User: The target is a bacterial family 2 glycosyltransferase, possibly a single domain, and the binder is a nanobody. Where do they meet?

Target: MVSIIIPIFNSENFLDDCLKSISNQTFKDIEVICINDGSTDRSSEIVKKYSVLDSRFELIEQTNGGVSSARNRALEAVKGEYICFVDSDDIISENHIATLSLLSKEIFSDMI

Starting nanobody: EVQLVESGGGLVQAGGSLRLSCVASGILVRDHAQAWYRQPPGNERDWVATINGDDTAYADSVKGRFTVSRDNAKNTLYLQMNSLEPEDTATYYCWDHATDIWGQGTLVTVSS

Computed backbone of the complex, before any changes:
């Protein structure tokens, strides 16, 4: 399982496209940890929508502490074997996580 | 063919209630996530509520006043709208996540 960490602050204009790109990944064994860093816009509402559409999404709320604070908070909730950070204003390709997972397995298979 | 048909819109006084219905064909509503959206006059479509299995989520502007539900035997999605305000005036649409199919909409007008 890959844990995708997304720190969020006032990203209402970008967040829907970002979360859609993650929800549509060809690699299915993911958890998505969204840390809302005290947004004052509709960012929290957008994540709540995705958490019901796709049960792999989790919303964690905190008071504004900055991106490093949000990432550290998300790391406490991680259950996946591998971690991937995604910015809330980025869109990732549909095979992004699958490609990263494949590269990790190549290293592991050399140990057998 | 997948089809969604909304009904139940109309003119209502502020503080009143309406129940909207969305009858689905070509899918089983129990197998998919569905949502209600609304488009106020001259504005963009806004998310209202989402249902997936037993899970629901609501836009902050309607939380506590609106309830989304389904009747799987009737293959029908509902939106119960209570304590209506003039700001709730919009065309209301149902949407199926898996097929990306929209209904034609039903107009709700809330007079002061």
């Amino acid at each position: 399982m890959v844990s995708i960490i997304i720190p969020i602050f006032n990203s209402e204009n970008f967040l829907d496209d970002c979360l859609k790109s993650i929800s549509n990944q060809t690699f299915k064994d993911i958890e998505v940890i969204c840390i809302n860093d005290g947004s004052t816009d509709r960012s929290s509402e957008i994540v709540k929508k995705y958490s019901v559409l796709d049960s792999r999404f989790e919303l964690i709320e905190q008071t504004n502490g900055g991106v490093s604070s949000a990432r550290n908070r998300a790391l406490e909730a991680v259950k996946g074997e591998y971690i991937c950070f995604v910015d809330s204003d980025d869109i990732i390709s549909e095979n992004h996580i699958a490609t990263l997972s494949l590269l990790s397995k190549e290293i592991f298979s050399d140990m057998i | 063919e997948v089809q969604l048909v909304e009904s139940g819109g109309g003119l209502v006084q502020a503080g009143g209630s309406l129940r909207l219905s969305c009858v689905a064909s070509g899918i089983l509503v129990r197998d998919h996530a569905q949502a209600w959206y609304r488009q106020p006059p001259g504005n963009e479509r806004d998310w209202v509520a989402t249902i997936n299995g037993d899970d629901t989520a609501y836009a902050d502007s309607v939380k506590g006043r609106f309830t989304v539900s389904r009747d799987n035997a009737k293959n029908t999605l509902y939106l119960q709208m209570n304590s209506l305000e003039p700001e709730d005036t919009a065309t209301y649409y149902c949407w199926d996540h898996a097929t990306d199919i929209w209904g034609q909409g039903t107009l709700v007008t809330v007079s002061s």

Expert: The site is mostly helical, with the target's hydrophobic Val52 and Leu53 beside its charged Arg42, Glu45, Lys48 and Lys49. All structures and binding outcomes here are computed predictions, not measurements. Numbering runs sequentially along each chain, without an antibody scheme.

User: Binder Asp55, in CDR2, grazes target Val52. Does Asp55Lys reduce binding?

Expert: No, it increases predicted binding. Lysine rests against target Val52, its long hydrocarbon stem probably suiting that surface better than a carboxylate. The mutation joins the parent sequence, the running best on which each candidate builds.

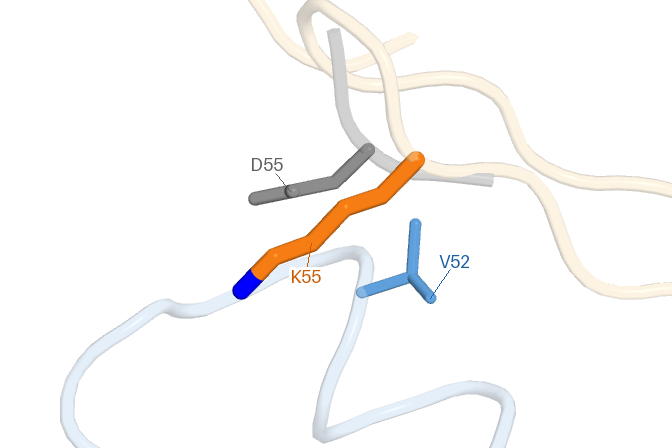
Asp55Lys beside target Val52, with the old side chain gray, the new orange and the target blue. These views use one predicted model apiece and draw its polar contacts as dashes; the text goes by what most predictions agree on, which may be fewer bonds.

User: Binder Thr50, in CDR2, sits against target Val52 and Leu53. Does Thr50Trp improve binding?

Expert: No, predicted binding is far worse. The nanobody has no reliable placement, perhaps because the indole overfills threonine's space.

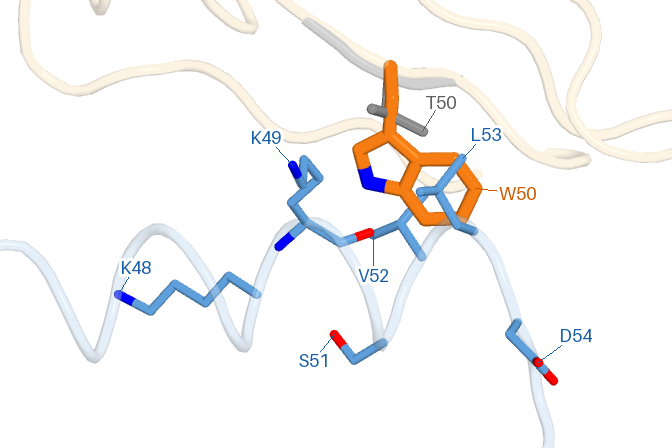
Thr50Trp overlaid on the parent pose, near target Val52 and Leu53.

User: Binder Asn52, in CDR2, touches target Val52 and hydrogen-bonds to its backbone. Is Asn52Val favourable or unfavourable?

Expert: Strongly unfavourable in the prediction, leaving the complex uncertain. Valine's side chain cannot make that hydrogen bond, which may explain the loss.

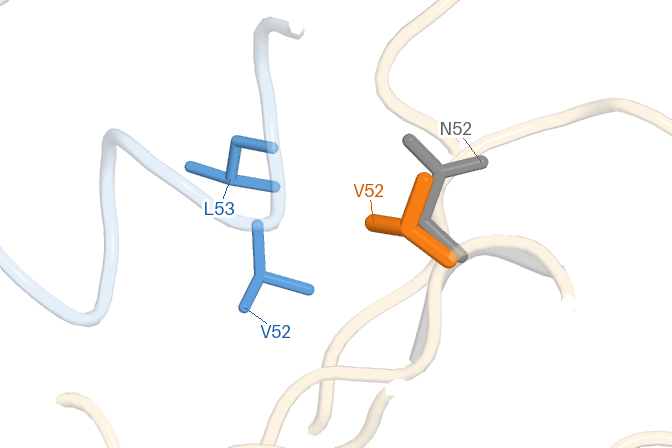
Asn52Val overlaid on the parent pose, near target Val52 and Leu53.

User: Does Asn52Trp, replacing the same hydrogen-bonding residue, reduce binding?

Expert: Yes, predicted binding falls sharply, with no dependable arrangement. A bulky indole probably cannot reproduce the small amide's bonding geometry.

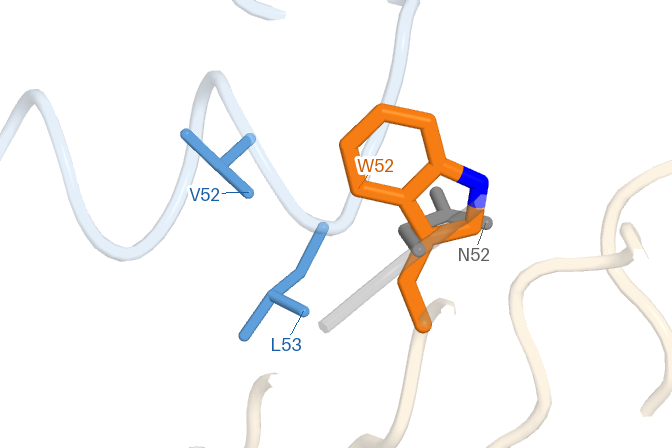
Asn52Trp beside target Val52 and Leu53.

User: Binder Ala33, in CDR1, contacts target Leu53, while binder Ala57, in CDR2, contacts target Lys48 and Val52. Does Ala33Met with Ala57Ile improve binding?

Expert: No, modelled binding is much worse and the docking unclear. Crowding is plausible, though neither mutation can be blamed individually.

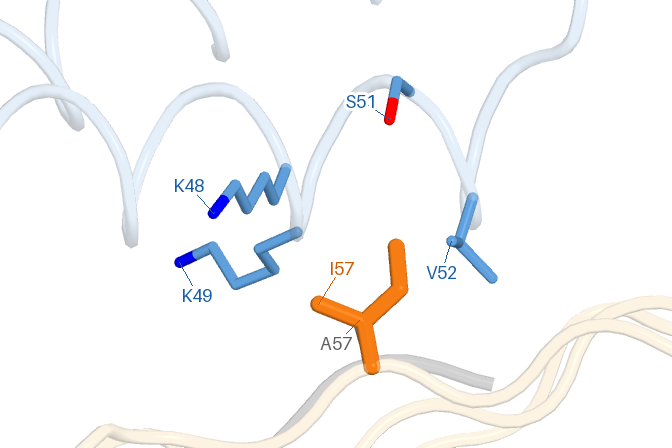
Ala57Ile overlaid on the parent pose, near target Lys48 and Val52.

User: State whether Thr50Tyr, at the binder's contact with target Val52 and Leu53, is favourable or unfavourable.

Expert: It is predicted to be very unfavourable. No convincing complex forms, again suggesting too little room for a ring.

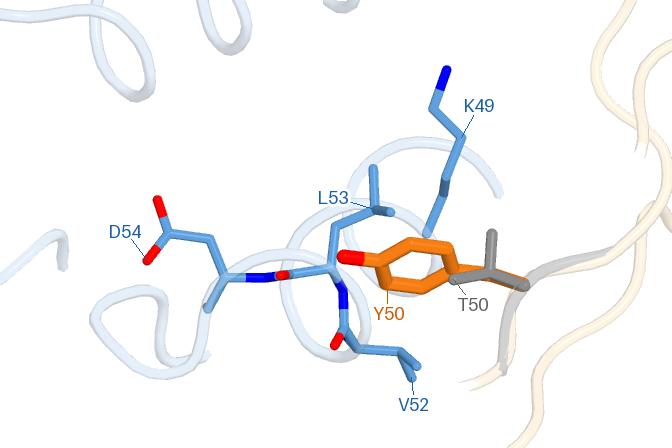
Thr50Tyr overlaid on the parent pose, near target Val52 and Leu53.

User: Does Thr50Arg, at that same hydrophobic contact, reduce binding?

Expert: Yes, expected binding drops steeply and the placement is unresolved. Arginine is flexible and charged, but shares the rings' large size, the likeliest common problem.

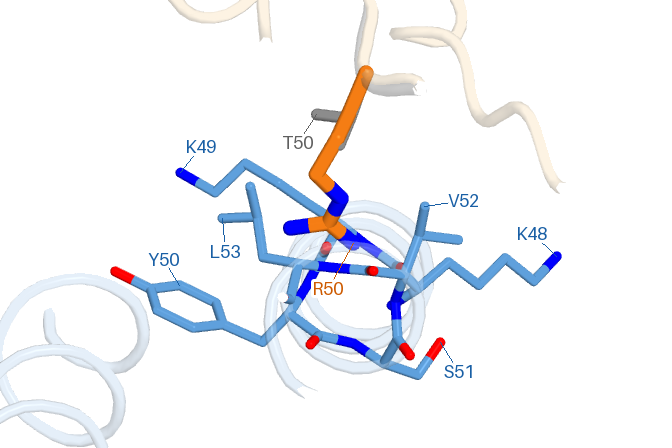
Thr50Arg overlaid on the parent pose, near target Lys49, Val52 and Leu53.

User: Binder Asn52 bonds to target Val52, which binder Thr56, also in CDR2, only brushes. Does Asn52Val with Thr56Ile improve binding?

Expert: No, predicted binding is far worse, without a settled pose. Asn52Val does this alone, and Thr56Ile fails to rescue it.

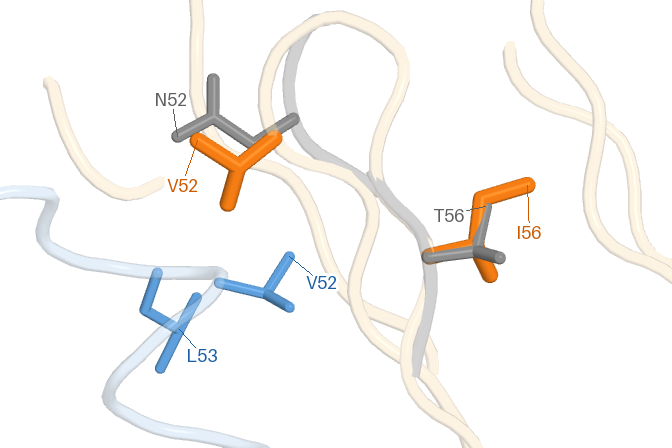
Asn52Val and Thr56Ile overlaid on the parent pose, near target Val52 and Leu53.

User: Binder Ala59, in CDR2, just reaches target Glu45. Is Ala59Asn favourable or unfavourable?

Expert: Neither; it looks neutral in the prediction. Asparagine sits more fully against target Glu45, and binder Asp46 regains a starting salt bridge to target Arg42. These contacts bring no clear benefit, so the parent sequence stays.

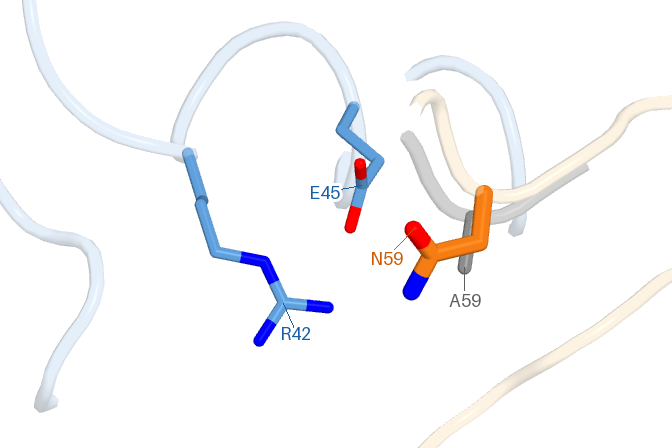
Ala59Asn beside target Arg42 and Glu45.

User: Binder Trp95, in CDR3, lies against target Leu53. Does Trp95Val, together with Ala59Tyr at the light contact with target Glu45, reduce binding?

Expert: Yes, modelled binding is greatly reduced, with no trustworthy pose. Lost cover over target Leu53, added tyrosine bulk, or both could be responsible.

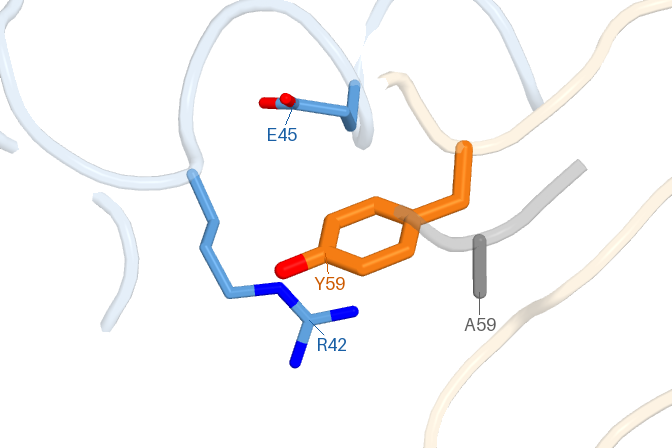
Ala59Tyr beside target Arg42 and Glu45.

User: Does Asn52Tyr, replacing the binder's link to the target Val52 backbone, improve binding?

Expert: No, predicted binding is much worse and the orientation uncertain. Tyrosine's hydroxyl probably sits too far out to replace the amide.

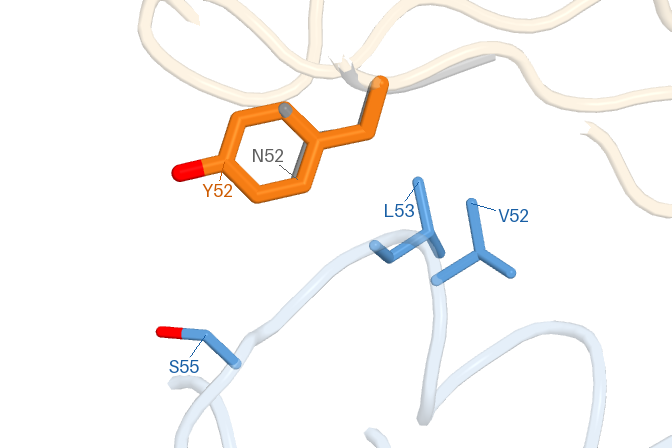
Asn52Tyr overlaid on the parent pose, near target Val52 and Leu53.

User: Binder Gln34, in CDR1, and Tyr58, in CDR2, have no consistent target contact. Is Gln34Leu with Tyr58Ser favourable or unfavourable?

Expert: Favourable, by prediction, and both enter the parent sequence. Leucine makes no lasting contact, serine skims target Lys48, and binder Asn52 gains a hydrogen bond to the target Leu53 backbone. The loop may settle differently, but neither mutation can take sole credit.

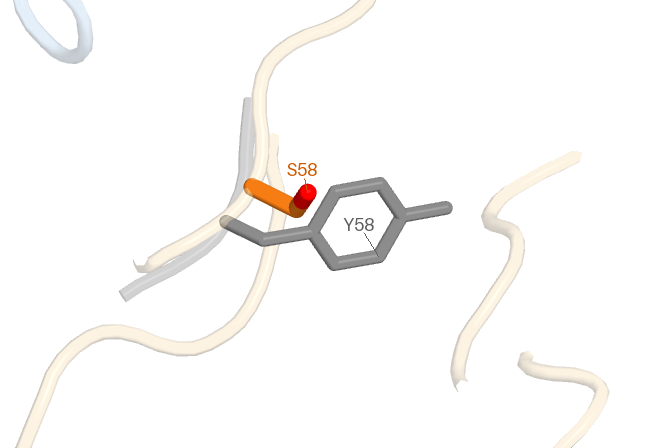
Tyr58Ser, with no target residue close enough to draw.

User: Binder His97, in CDR3, rests on target Leu53. Does His97Pro reduce binding?

Expert: Yes, computed binding falls heavily. Proline hardly reaches target Leu53, and binder Trp95 loses its contact there too, suggesting that the constrained backbone reshapes the loop.

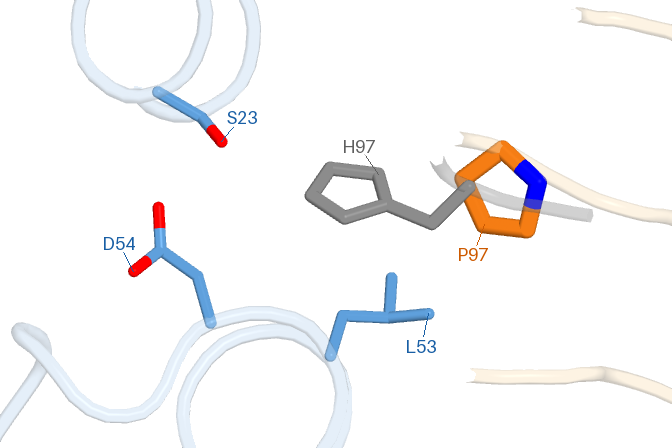
His97Pro beside target Ser23, Leu53 and Asp54.

User: Binder Ala57 and Trp95 contact target Val52 and Leu53, respectively. Does Ala57Trp with Trp95Phe improve binding?

Expert: No, this candidate is predicted to be far worse and cannot be placed reliably. One mutation may crowd its contact while the other thins its own, but their effects are inseparable.

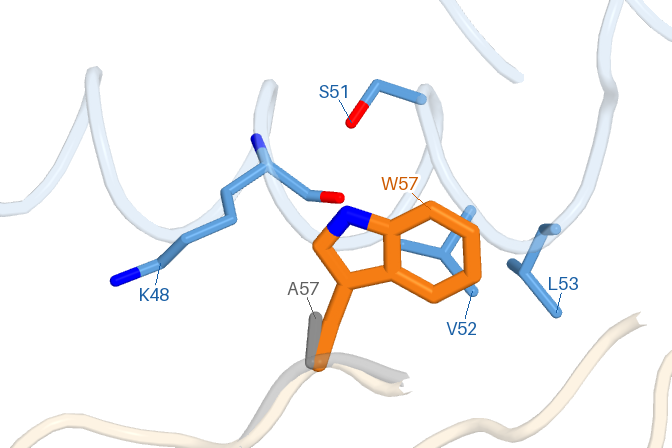
Ala57Trp overlaid on the parent pose, near target Lys48, Val52 and Leu53.

User: In CDR2, binder Ile51 grazes target Val52, while binder Ala57 sits against it. Is Ile51Pro with Ala57Ser favourable or unfavourable?

Expert: Highly unfavourable as modelled, with no clear binding arrangement. Proline might distort the backbone, or serine might suit the hydrophobic contact poorly.

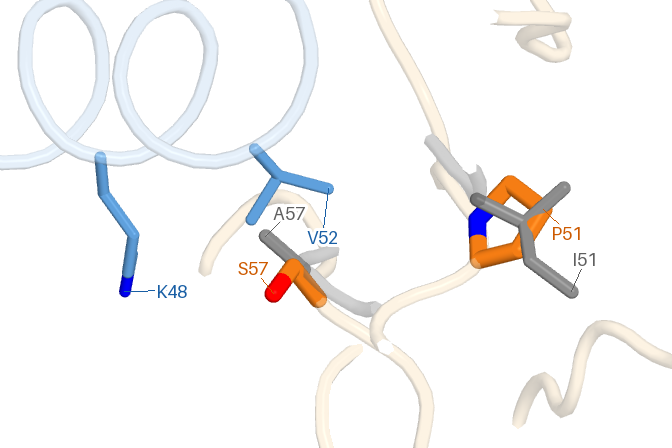
Ile51Pro and Ala57Ser overlaid on the parent pose, near target Lys48 and Val52.

User: Binder Asn52 now bonds to the backbone of target Val52 and Leu53. Does Asn52Ile reduce binding?

Expert: Yes, predicted binding is far weaker and the complex poorly defined. Losing the amide's hydrogen bonds is again the likely cause.

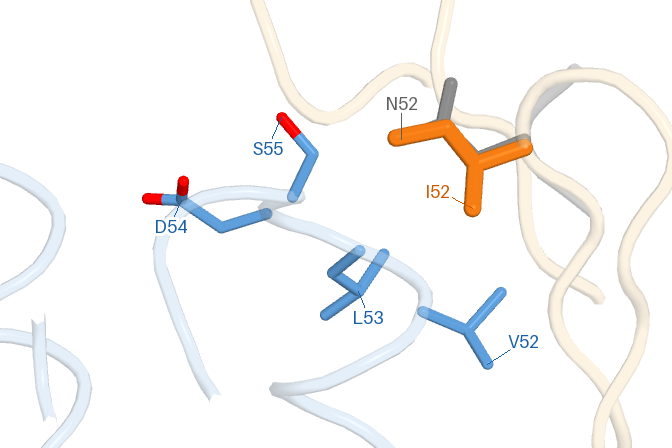
Asn52Ile overlaid on the parent pose, near target Val52 and Leu53.

User: Does His97Tyr, at the binder's CDR3 contact with target Leu53, improve binding?

Expert: Yes, predicted binding improves, and the parent sequence takes this mutation. Tyrosine lies against target Ser23, Leu53 and Asp54 and hydrogen-bonds to that aspartate, while binder Asp100 gains a salt bridge to target Lys20. A ring with a polar tip seems to suit this border between hydrophobic and polar surface.

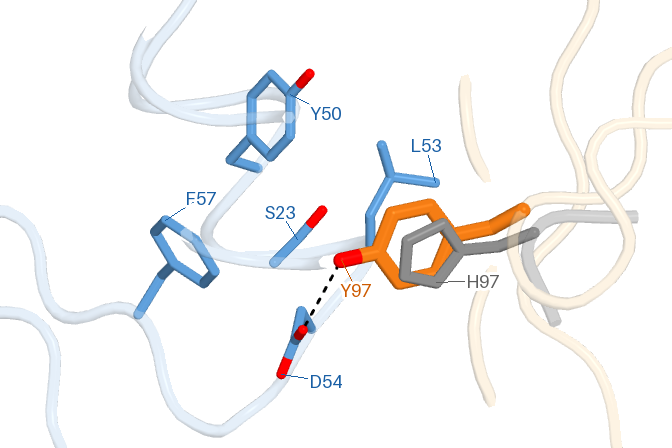
His97Tyr beside target Ser23, Leu53 and Asp54.

User: Binder Asn52 holds the target backbone, and binder Ser58 brushes target Lys48. Is Asn52Trp with Ser58Thr favourable or unfavourable?

Expert: The prediction is strongly unfavourable, with the docking in doubt. Asn52Trp alone behaves similarly, so this says little about threonine.

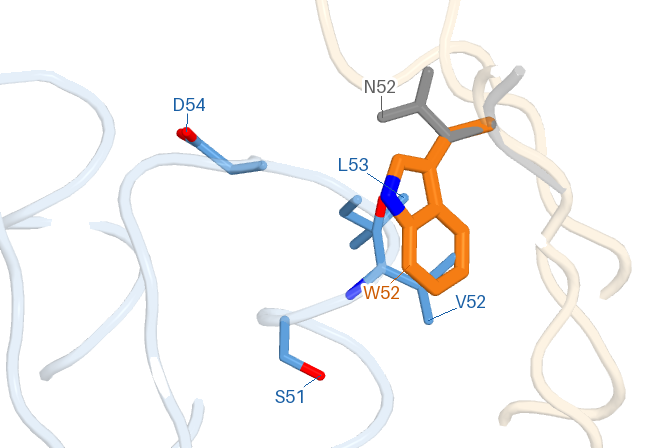
Asn52Trp overlaid on the parent pose, near target Val52 and Leu53.

User: Binder Tyr97 contacts target Ser23, Leu53 and Asp54. Does Tyr97Leu reduce binding?

Expert: Yes, the predicted loss is large. Leucine keeps only the contact with target Leu53, suggesting that hydrophobicity cannot replace tyrosine's reach and hydroxyl.

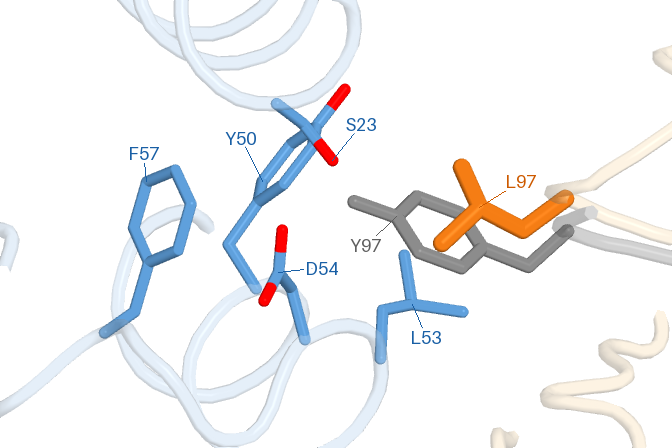
Tyr97Leu beside target Ser23, Leu53 and Asp54.

User: Which candidate ranks best overall?

Expert: The one carrying Gln34Leu, Asp55Lys, Tyr58Ser and His97Tyr. Its predicted binding is far better than the starting nanobody's, with moderate confidence in the interface.

Final nanobody: EVQLVESGGGLVQAGGSLRLSCVASGILVRDHALAWYRQPPGNERDWVATINGDKTASADSVKGRFTVSRDNAKNTLYLQMNSLEPEDTATYYCWDYATDIWGQGTLVTVSS

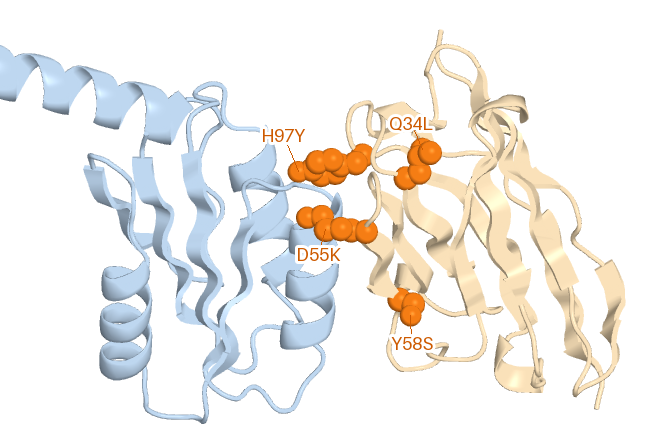
The final complex, with the target pale blue, the binder pale orange and mutated side chains as orange spheres.

User: What does this target want from a binder?

Expert: The predictions favour a close fit around target Val52 and Leu53. On the binder, that means small residues at Ala33, Thr50 and Ala57, an amide at Asn52 to bond with the target backbone, and aromatic Trp95 and Tyr97, the latter reaching target Asp54. The evidence for the alanines and tryptophan comes only from paired mutations. Binder Lys55 is preferred over aspartate, and Leu34 with Ser58 is favoured as a pair.

Around this core, binder Trp47 rests on target Glu45 and Lys49, and binder Tyr37 hydrogen-bonds to that lysine. Binder Asp46, Asp60 and Asp100 form modelled salt bridges with target Arg42, Lys48 and Lys20, respectively, though no mutation tests these outer contacts.

In the binder, the predictions argue against bulky residues at position 50, hydrophobic or aromatic replacements for Asn52, and proline or leucine at position 97.